# A nanobody against a bacterial antibiotic biosynthesis monooxygenase

The surface that the nanobody covers on this bacterial antibiotic biosynthesis monooxygenase comprises a helical face, a glycine-rich stretch leading out of it, and neighboring strand residues. Both structures and effects come from computational prediction, and none is confirmed by experiment.

Target sequence: MNPTDIHVIIRYRAQPGQAETALRELAALVTVVRREERDCTGIIIVQRDEDPCDFTLLETWTSREAYAGPHLQTPHIQAFKARAGGFMAGAPEITYWREGCRV

Starting nanobody: QVQLQESGGGLVQAGGSLRLSCAASGHTFSNYDMGWFRQAPGKEREFVGAINWDGSSISYADSVKDRFTISRDNAKNTVYLEMNNLKPEDTAVYYCAATWAWPELELEQKDYNYWGQGTQVTVSS

Backbone model:
Amino acid sequence: MNPTDIHVIIRYRAQPGQAETALRELAALVTVVRREERDCTGIIIVQRDEDPCDFTLLETWTSREAYAGPHLQTPHIQAFKARAGGFMAGAPEITYWREGCRV
Amino acid sequence: QVQLQESGGGLVQAGGSLRLSCAASGHTFSNYDMGWFRQAPGKEREFVGAINWDGSSISYADSVKDRFTISRDNAKNTVYLEMNNLKPEDTAVYYCAATWAWPELELEQKDYNYWGQGTQVTVSS
């Protein structure tokens, strides 16, 4: 992981009772992303310990433009969006972060 | 698995008004941003306007700004397109479209995943 990589944090909330479906769908999506998009340098999916419907994706990318442009236009992202309303609640929150310190 | 059905199209005189409705079923309607598109004979489908999931953000194509109004009623799973001061160039098949709610409204047809069958609007001069 390069210190100049951008960190992208994505927050999803699964609909009640859909946490397992949401995890399965997100895992399938990020597997394709890591296989096909060289600008993505890492993805971790975490669920809130006390509420598995709360998801956070911790992603690293070579640039913000790679994430916000070509990535969001890929067939696999579009396919995910087509299904997401069946298991997710509301819009995702997407924020961009720079590494401040690593120990 | 969102199903959309437009209604309210028809023949109207130039300068007149028409209100289109789009009824949605399947998934929870309040999880979706909604768009209106239109396609005139021999032309490409073009963006008319869009409204986000809670109605707090609305965007219009320049050609219809100030004449068309988009609204939604999430309790009735319906989005509306109110068209005023209609012109012959507004003649088209009008399509309702849906995409899962996103932080920014999508303005291009490729970003919409569910589509209605369309309703014809004809504006006579």

Residues are numbered sequentially along each chain, without an antibody numbering scheme. Each variant is built on the parent sequence, the best design up to that point, and compared with it.

## CDR1 and the glycine-rich stretch

The predicted affinity of the H27I/N31F variant comes out behind that of the parent sequence. In the parent, binder H27 rests against target G85 and G86, while N31 hydrogen-bonds to the backbone of target M88 and G90. A phenylalanine side chain cannot make those bonds, which may matter, but the variant has no reliable pose to inspect.

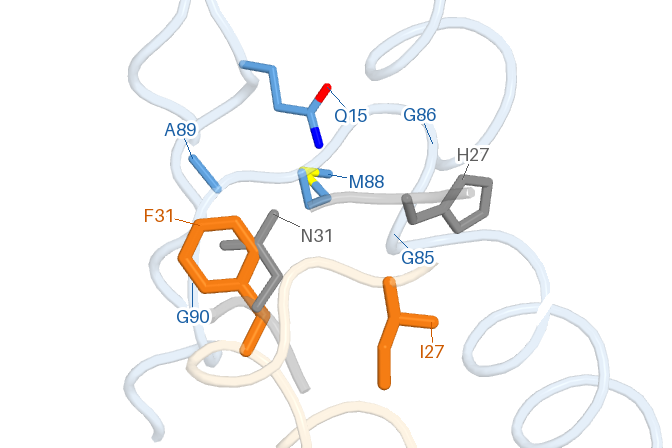
N31F and H27I near target G85, G86, M88 and G90, with old side chains in gray, new ones in orange and target residues in blue. Each close-up shows one of several predicted models, with close polar atoms joined by dashes; the text counts only contacts that most of the models share.

Incorporating H27R, N31Q and K110E is predicted to reduce affinity. Glutamine keeps the amide of binder N31 but lengthens its reach, arginine adds charge beside the target glycines, and K110E reverses the charge of a residue that bonds to target Q73. With the pose uncertain, no single cause stands out.

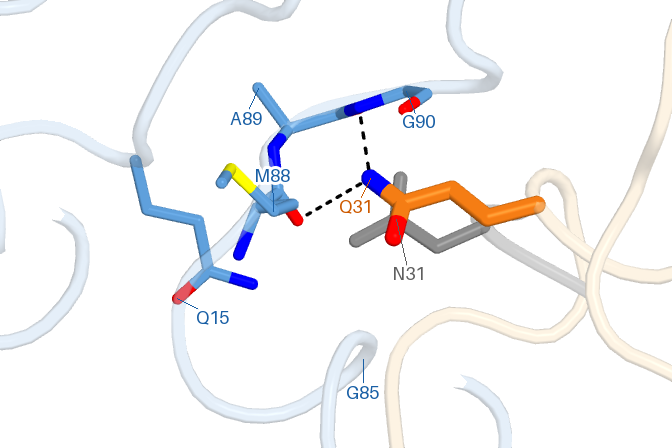
N31Q beside target G85, M88, A89 and G90.

## CDR3 and the center of the site

Carrying W100N and P103A, the modelled complex appears far less stable than the parent's. Binder W100 lies among target Y12, F80, K81, A84, G85, M88 and P92 and bonds to the G90 backbone, while P103 covers target P92 and I94. No dependable pose emerges, but both replacements remove nonpolar surface, probably leaving the center underfilled.

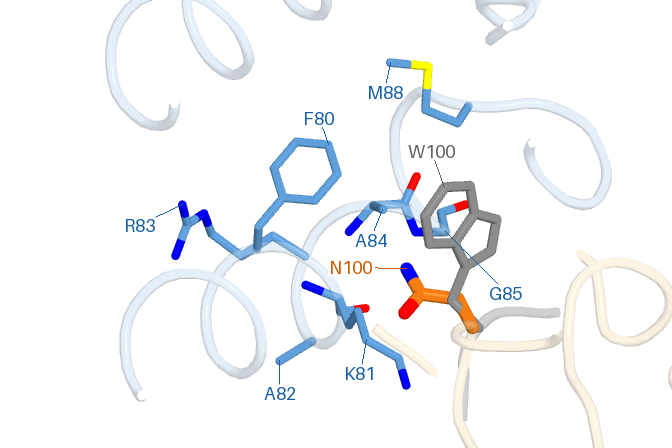
W100N near target F80, K81, A84 and M88, with the variant laid onto the earlier design's pose.

The Y32L/A101V variant trails the parent sequence in predicted affinity. Binder Y32 only grazes target G85 and G86, and A101 sits against target A91. Branched side chains may fit this shallow surface poorly, although the variant's placement is too uncertain to tell.

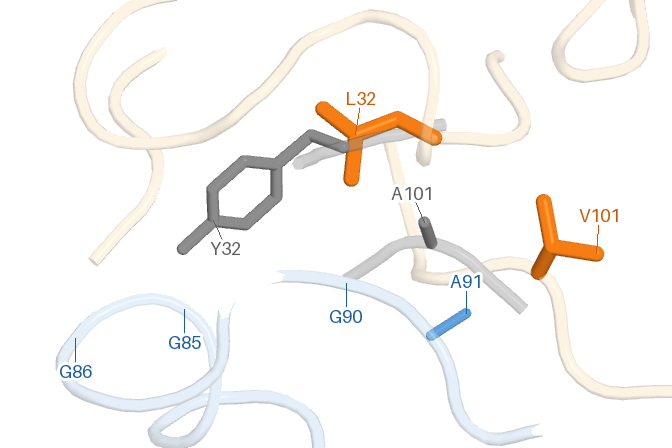
A101V and Y32L near target G85, G86, G90 and A91.

## The helical face and flanking loops

Incorporating N113H is expected to boost affinity greatly. Binder N113 contacts only target A82, whereas histidine lies against both K81 and A82 and hydrogen-bonds to target Q78. Its flat, polar ring seems to suit a helix that offers both aliphatic surface and an amide partner. Binder N31 also gains a bond to the target G85 backbone. N113H joins the parent sequence.

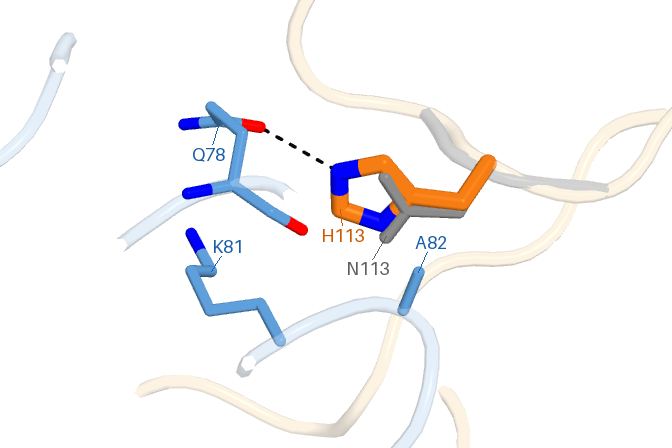
N113H beside target Q78, K81 and A82.

With P103R, D111E and Y114V, the computed complex looks much less stable. The replacements put a charge where binder P103 meets nonpolar target P92 and I94, lengthen the D111 side chain that bonds to target Q73 and Q78, and remove the tyrosine that bonds to the target A82 backbone. Any could contribute, and the pose is unresolved.

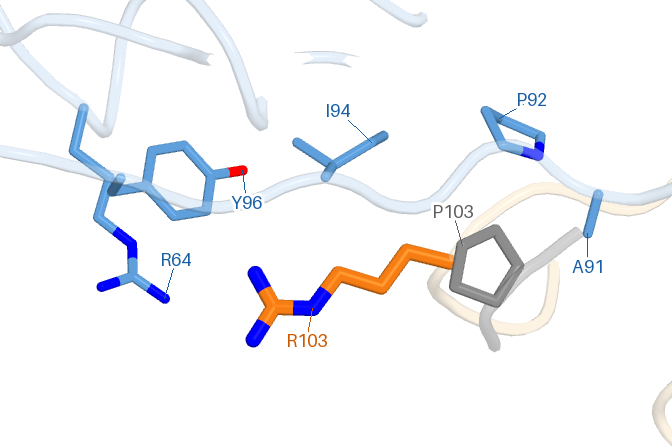
P103R near target A91, P92, I94 and Y96.

The predicted affinity of the H27N/D111N variant comes out ahead. Binder N111 keeps the aspartate's hydrogen bonds to target Q73 and Q78, so these evidently need no negative charge. N27 brushes target G85 and G86 more lightly than histidine does. A neutral amide may be easier to desolvate than a carboxylate, but the contacts do not explain the gain or assign it. Both replacements are carried forward.

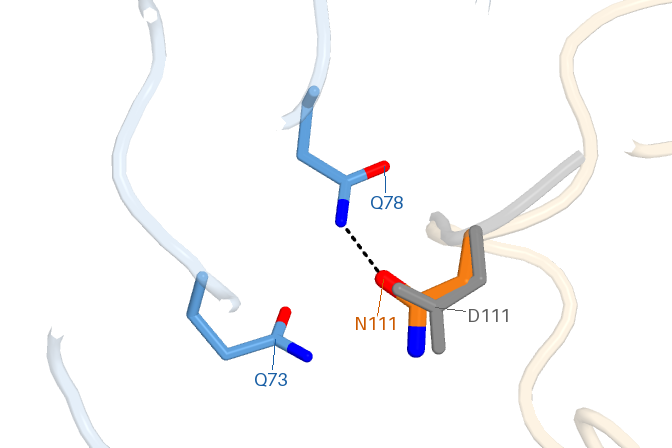
D111N beside target Q73 and Q78.

Introducing P103R and N111L is predicted to cut affinity sharply. Arginine again replaces the binder proline over target P92 and I94, and leucine cannot supply the side-chain bonds to target Q73 and Q78. Both look like mismatches in polarity, though no trustworthy pose confirms this.

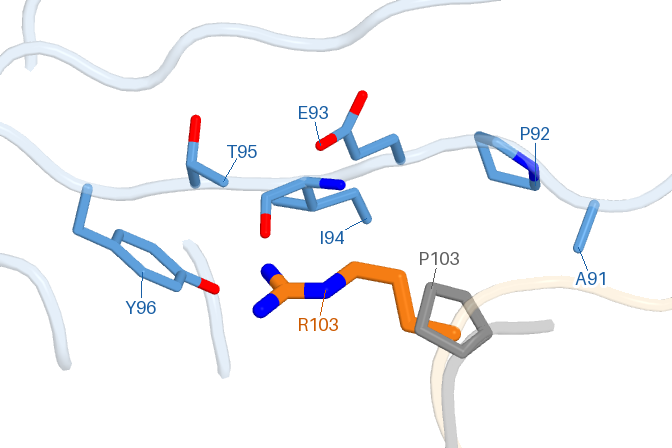
P103R near target P92, I94 and Y96, with the variant laid onto the earlier design's pose.

Carrying N27F, Y32S and Y114K, the modelled complex appears far less stable. None of the new residues keeps steady contact, so Y32's hold on target G85 and Y114's bond to the target A82 backbone both go. Binder N111 also trades its bond to target Q78 for simple packing. A new bond from binder N31 to the target A89 backbone apparently does not compensate.

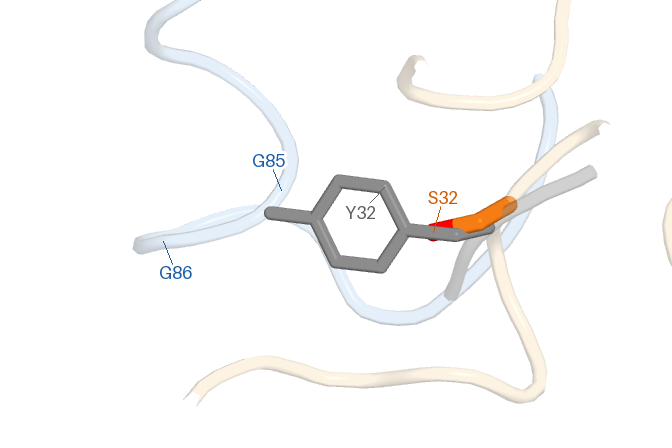
Y32S near target G85 and G86.

## The hydrophobic patch

The W102F variant falls behind the parent sequence in predicted affinity. Phenylalanine keeps the tryptophan's contacts with target L72, K81 and P92 but no longer reaches I94. Binder T99 gains a bond to target K81, yet N31 loses its bonds to target G85 and M88, and Y32 leaves G85. The smaller ring may shift the binder enough to loosen CDR1.

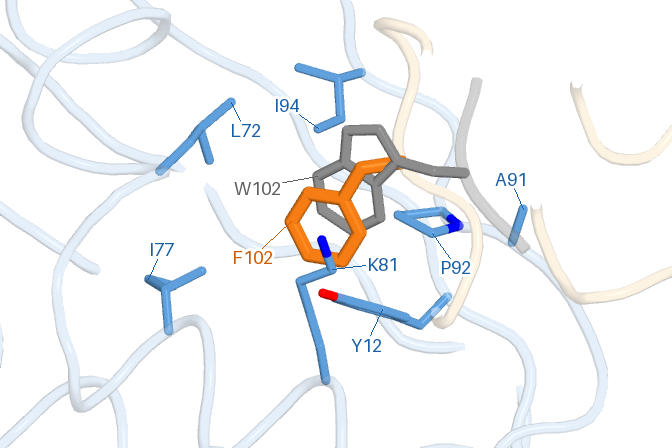
W102F among target L72, K81, P92 and I94.

Incorporating P103M is expected to reduce affinity greatly. Methionine reaches target L72 and keeps I94 but gives up P92, and CDR1 loses the same contacts as with W102F. Hydrophobicity alone is thus insufficient, and proline probably also holds CDR3 in shape.

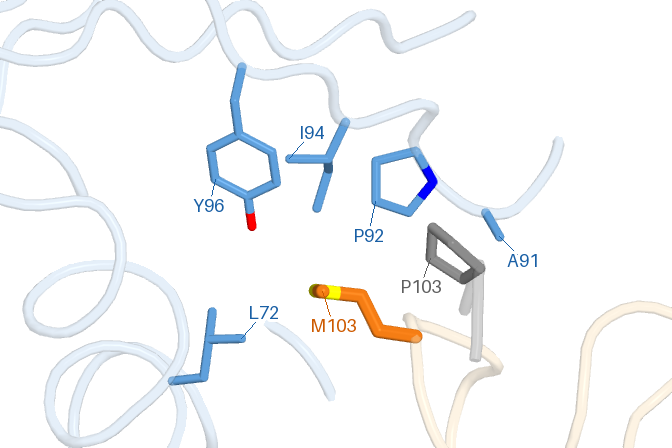
P103M near target L72, P92 and I94.

With T28P, W100Y and W102F, the computed complex looks more stable than the parent's. Binder Y100 keeps most of the tryptophan's contacts and the bond to the target G90 backbone, giving up F80 but lying against G90. P28 skims target Q15 and G85, where threonine has no steady contact, and may stiffen CDR1. F102 again misses target I94, while binder H113 adds a bond to the target Q78 backbone.

Since W102F alone is unfavorable, the gain presumably depends on one or both of its companions, perhaps through how the rings fit together. All three replacements enter the parent sequence.

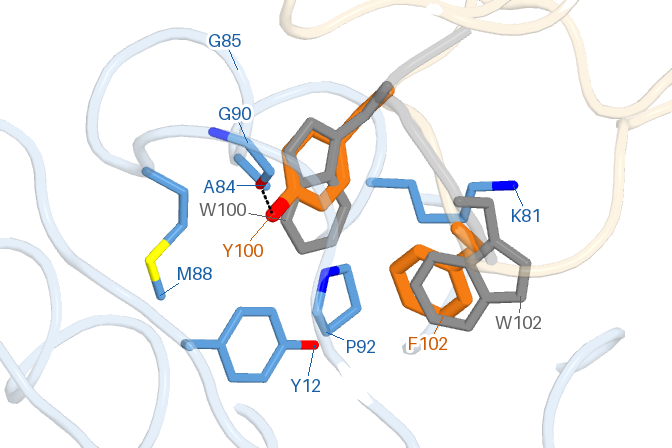
W100Y and W102F among target Y12, K81, M88, G90 and P92.

## Rim and core contacts

The predicted affinity of the N27A/P28T/N111L variant comes out far behind. Binder A27 loses the asparagine's contact with target G85, and T28 only skims target Q15. L111 still touches target Q78 but bonds to neither it nor Q73. That loss is a plausible cause, although the CDR1 replacements may share responsibility.

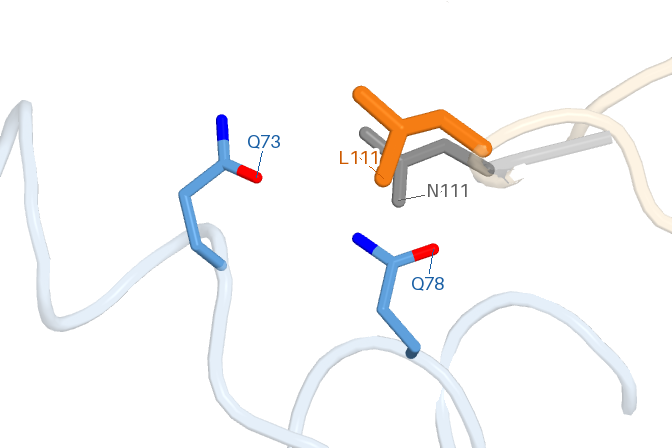
N111L beside target Q73 and Q78.

Introducing N31S, T99E and F102Y is predicted to lower affinity substantially. Binder E99 turns a glancing contact with target K81 into a salt bridge, and Y102 bonds to target Y67 and K81 and reaches I77 and I94. However, the shorter S31 keeps its backbone bond only to target G90, and binder N111 loses its bonds to target Q73 and Q78. The new central contacts may come at the expense of the edges.

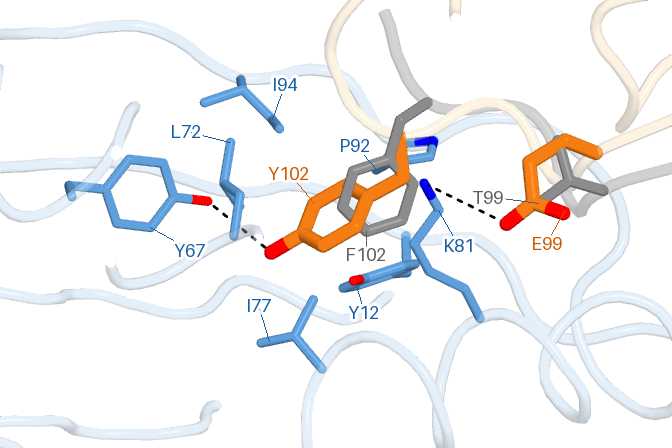
F102Y and T99E near target Y67, L72, I77, K81 and I94.

Carrying Y32R and Y100L, the modelled complex appears much less stable. Arginine replaces the binder ring resting on target G85, and leucine lacks both the broad face of Y100 and its hydroxyl, the likely partner of the target G90 backbone. Losing the central aromatic is a reasonable suspect, but the pose cannot be established.

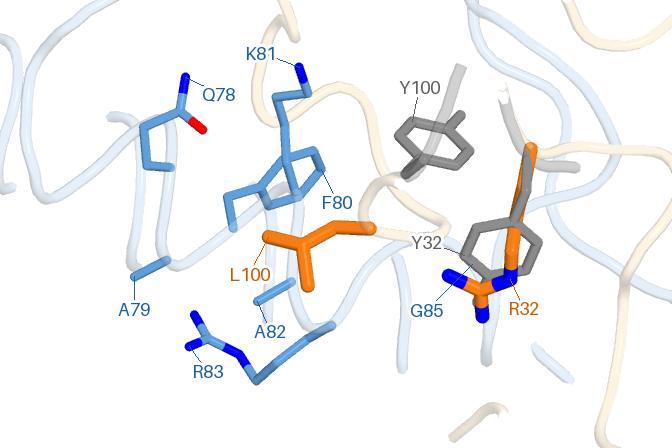
Y100L and Y32R near target F80, K81, A82 and G85, with the variant laid onto the earlier design's pose.

The A101L variant lags far behind the parent sequence in predicted affinity. Binder A101 only grazes target A91 and P92, whereas leucine presses against G90 and A91. The contacts alone do not explain the drop, though crowding or strain in CDR3 is possible.

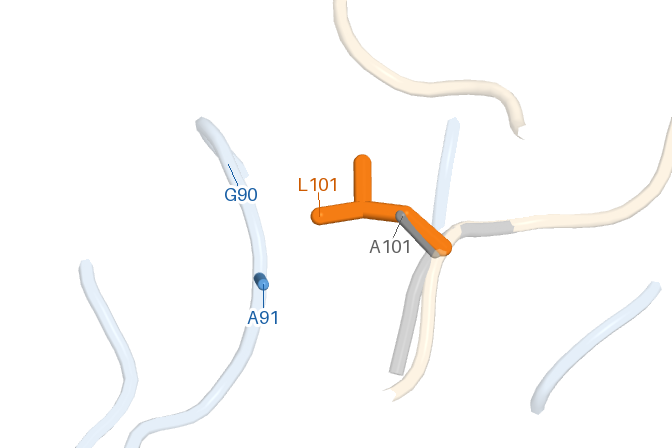
A101L beside target G90 and A91.

## What the target wants

The best design carries H27N, T28P, W100Y, W102F, D111N and N113H. Its modelled interface is confident, and its predicted affinity is far above that of the starting nanobody.

Final sequence: QVQLQESGGGLVQAGGSLRLSCAASGNPFSNYDMGWFRQAPGKEREFVGAINWDGSSISYADSVKDRFTISRDNAKNTVYLEMNNLKPEDTAVYYCAATYAFPELELEQKNYHYWGQGTQVTVSS

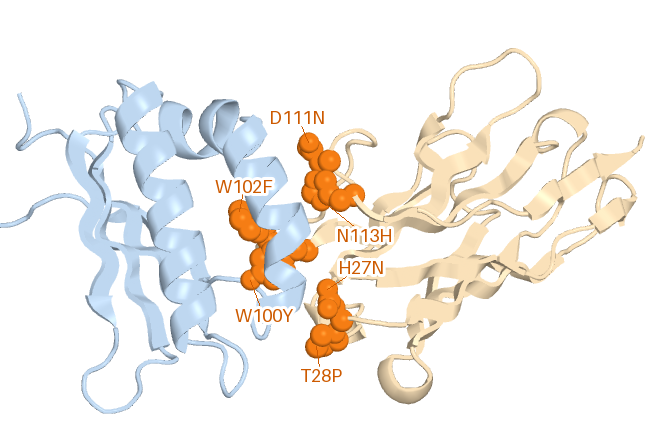
The whole final complex, with the target in pale blue, the binder in pale orange and side chains that differ from the start as orange spheres.

At the center, the predictions favor an aromatic at binder position 100 that covers target Y12, K81, M88 and P92 and bonds to the G90 backbone. They favor a small residue at 101, an aromatic at 102 and proline at 103. Phenylalanine at 102 is favored only together with P28 and Y100.

Along the target helix, they favor histidine at binder position 113, the only gain traced to a single replacement, and a short hydrogen-bonding side chain at 111 facing target Q73 and Q78. The best design also retains binder E106 paired with target K81, Y114 bonded to the target A82 backbone, and N31 and Y32 against the glycine-rich stretch.

The predictions disfavor leucine at binder position 101 and methionine at 103. With less certainty, because other replacements accompany them, they also disfavor nonaromatic residues at 100, arginine at 103, leucine at 111 and the loss of N31, Y32 or Y114. Added contacts tend not to help when the hydrogen bonds at the edges of the site give way.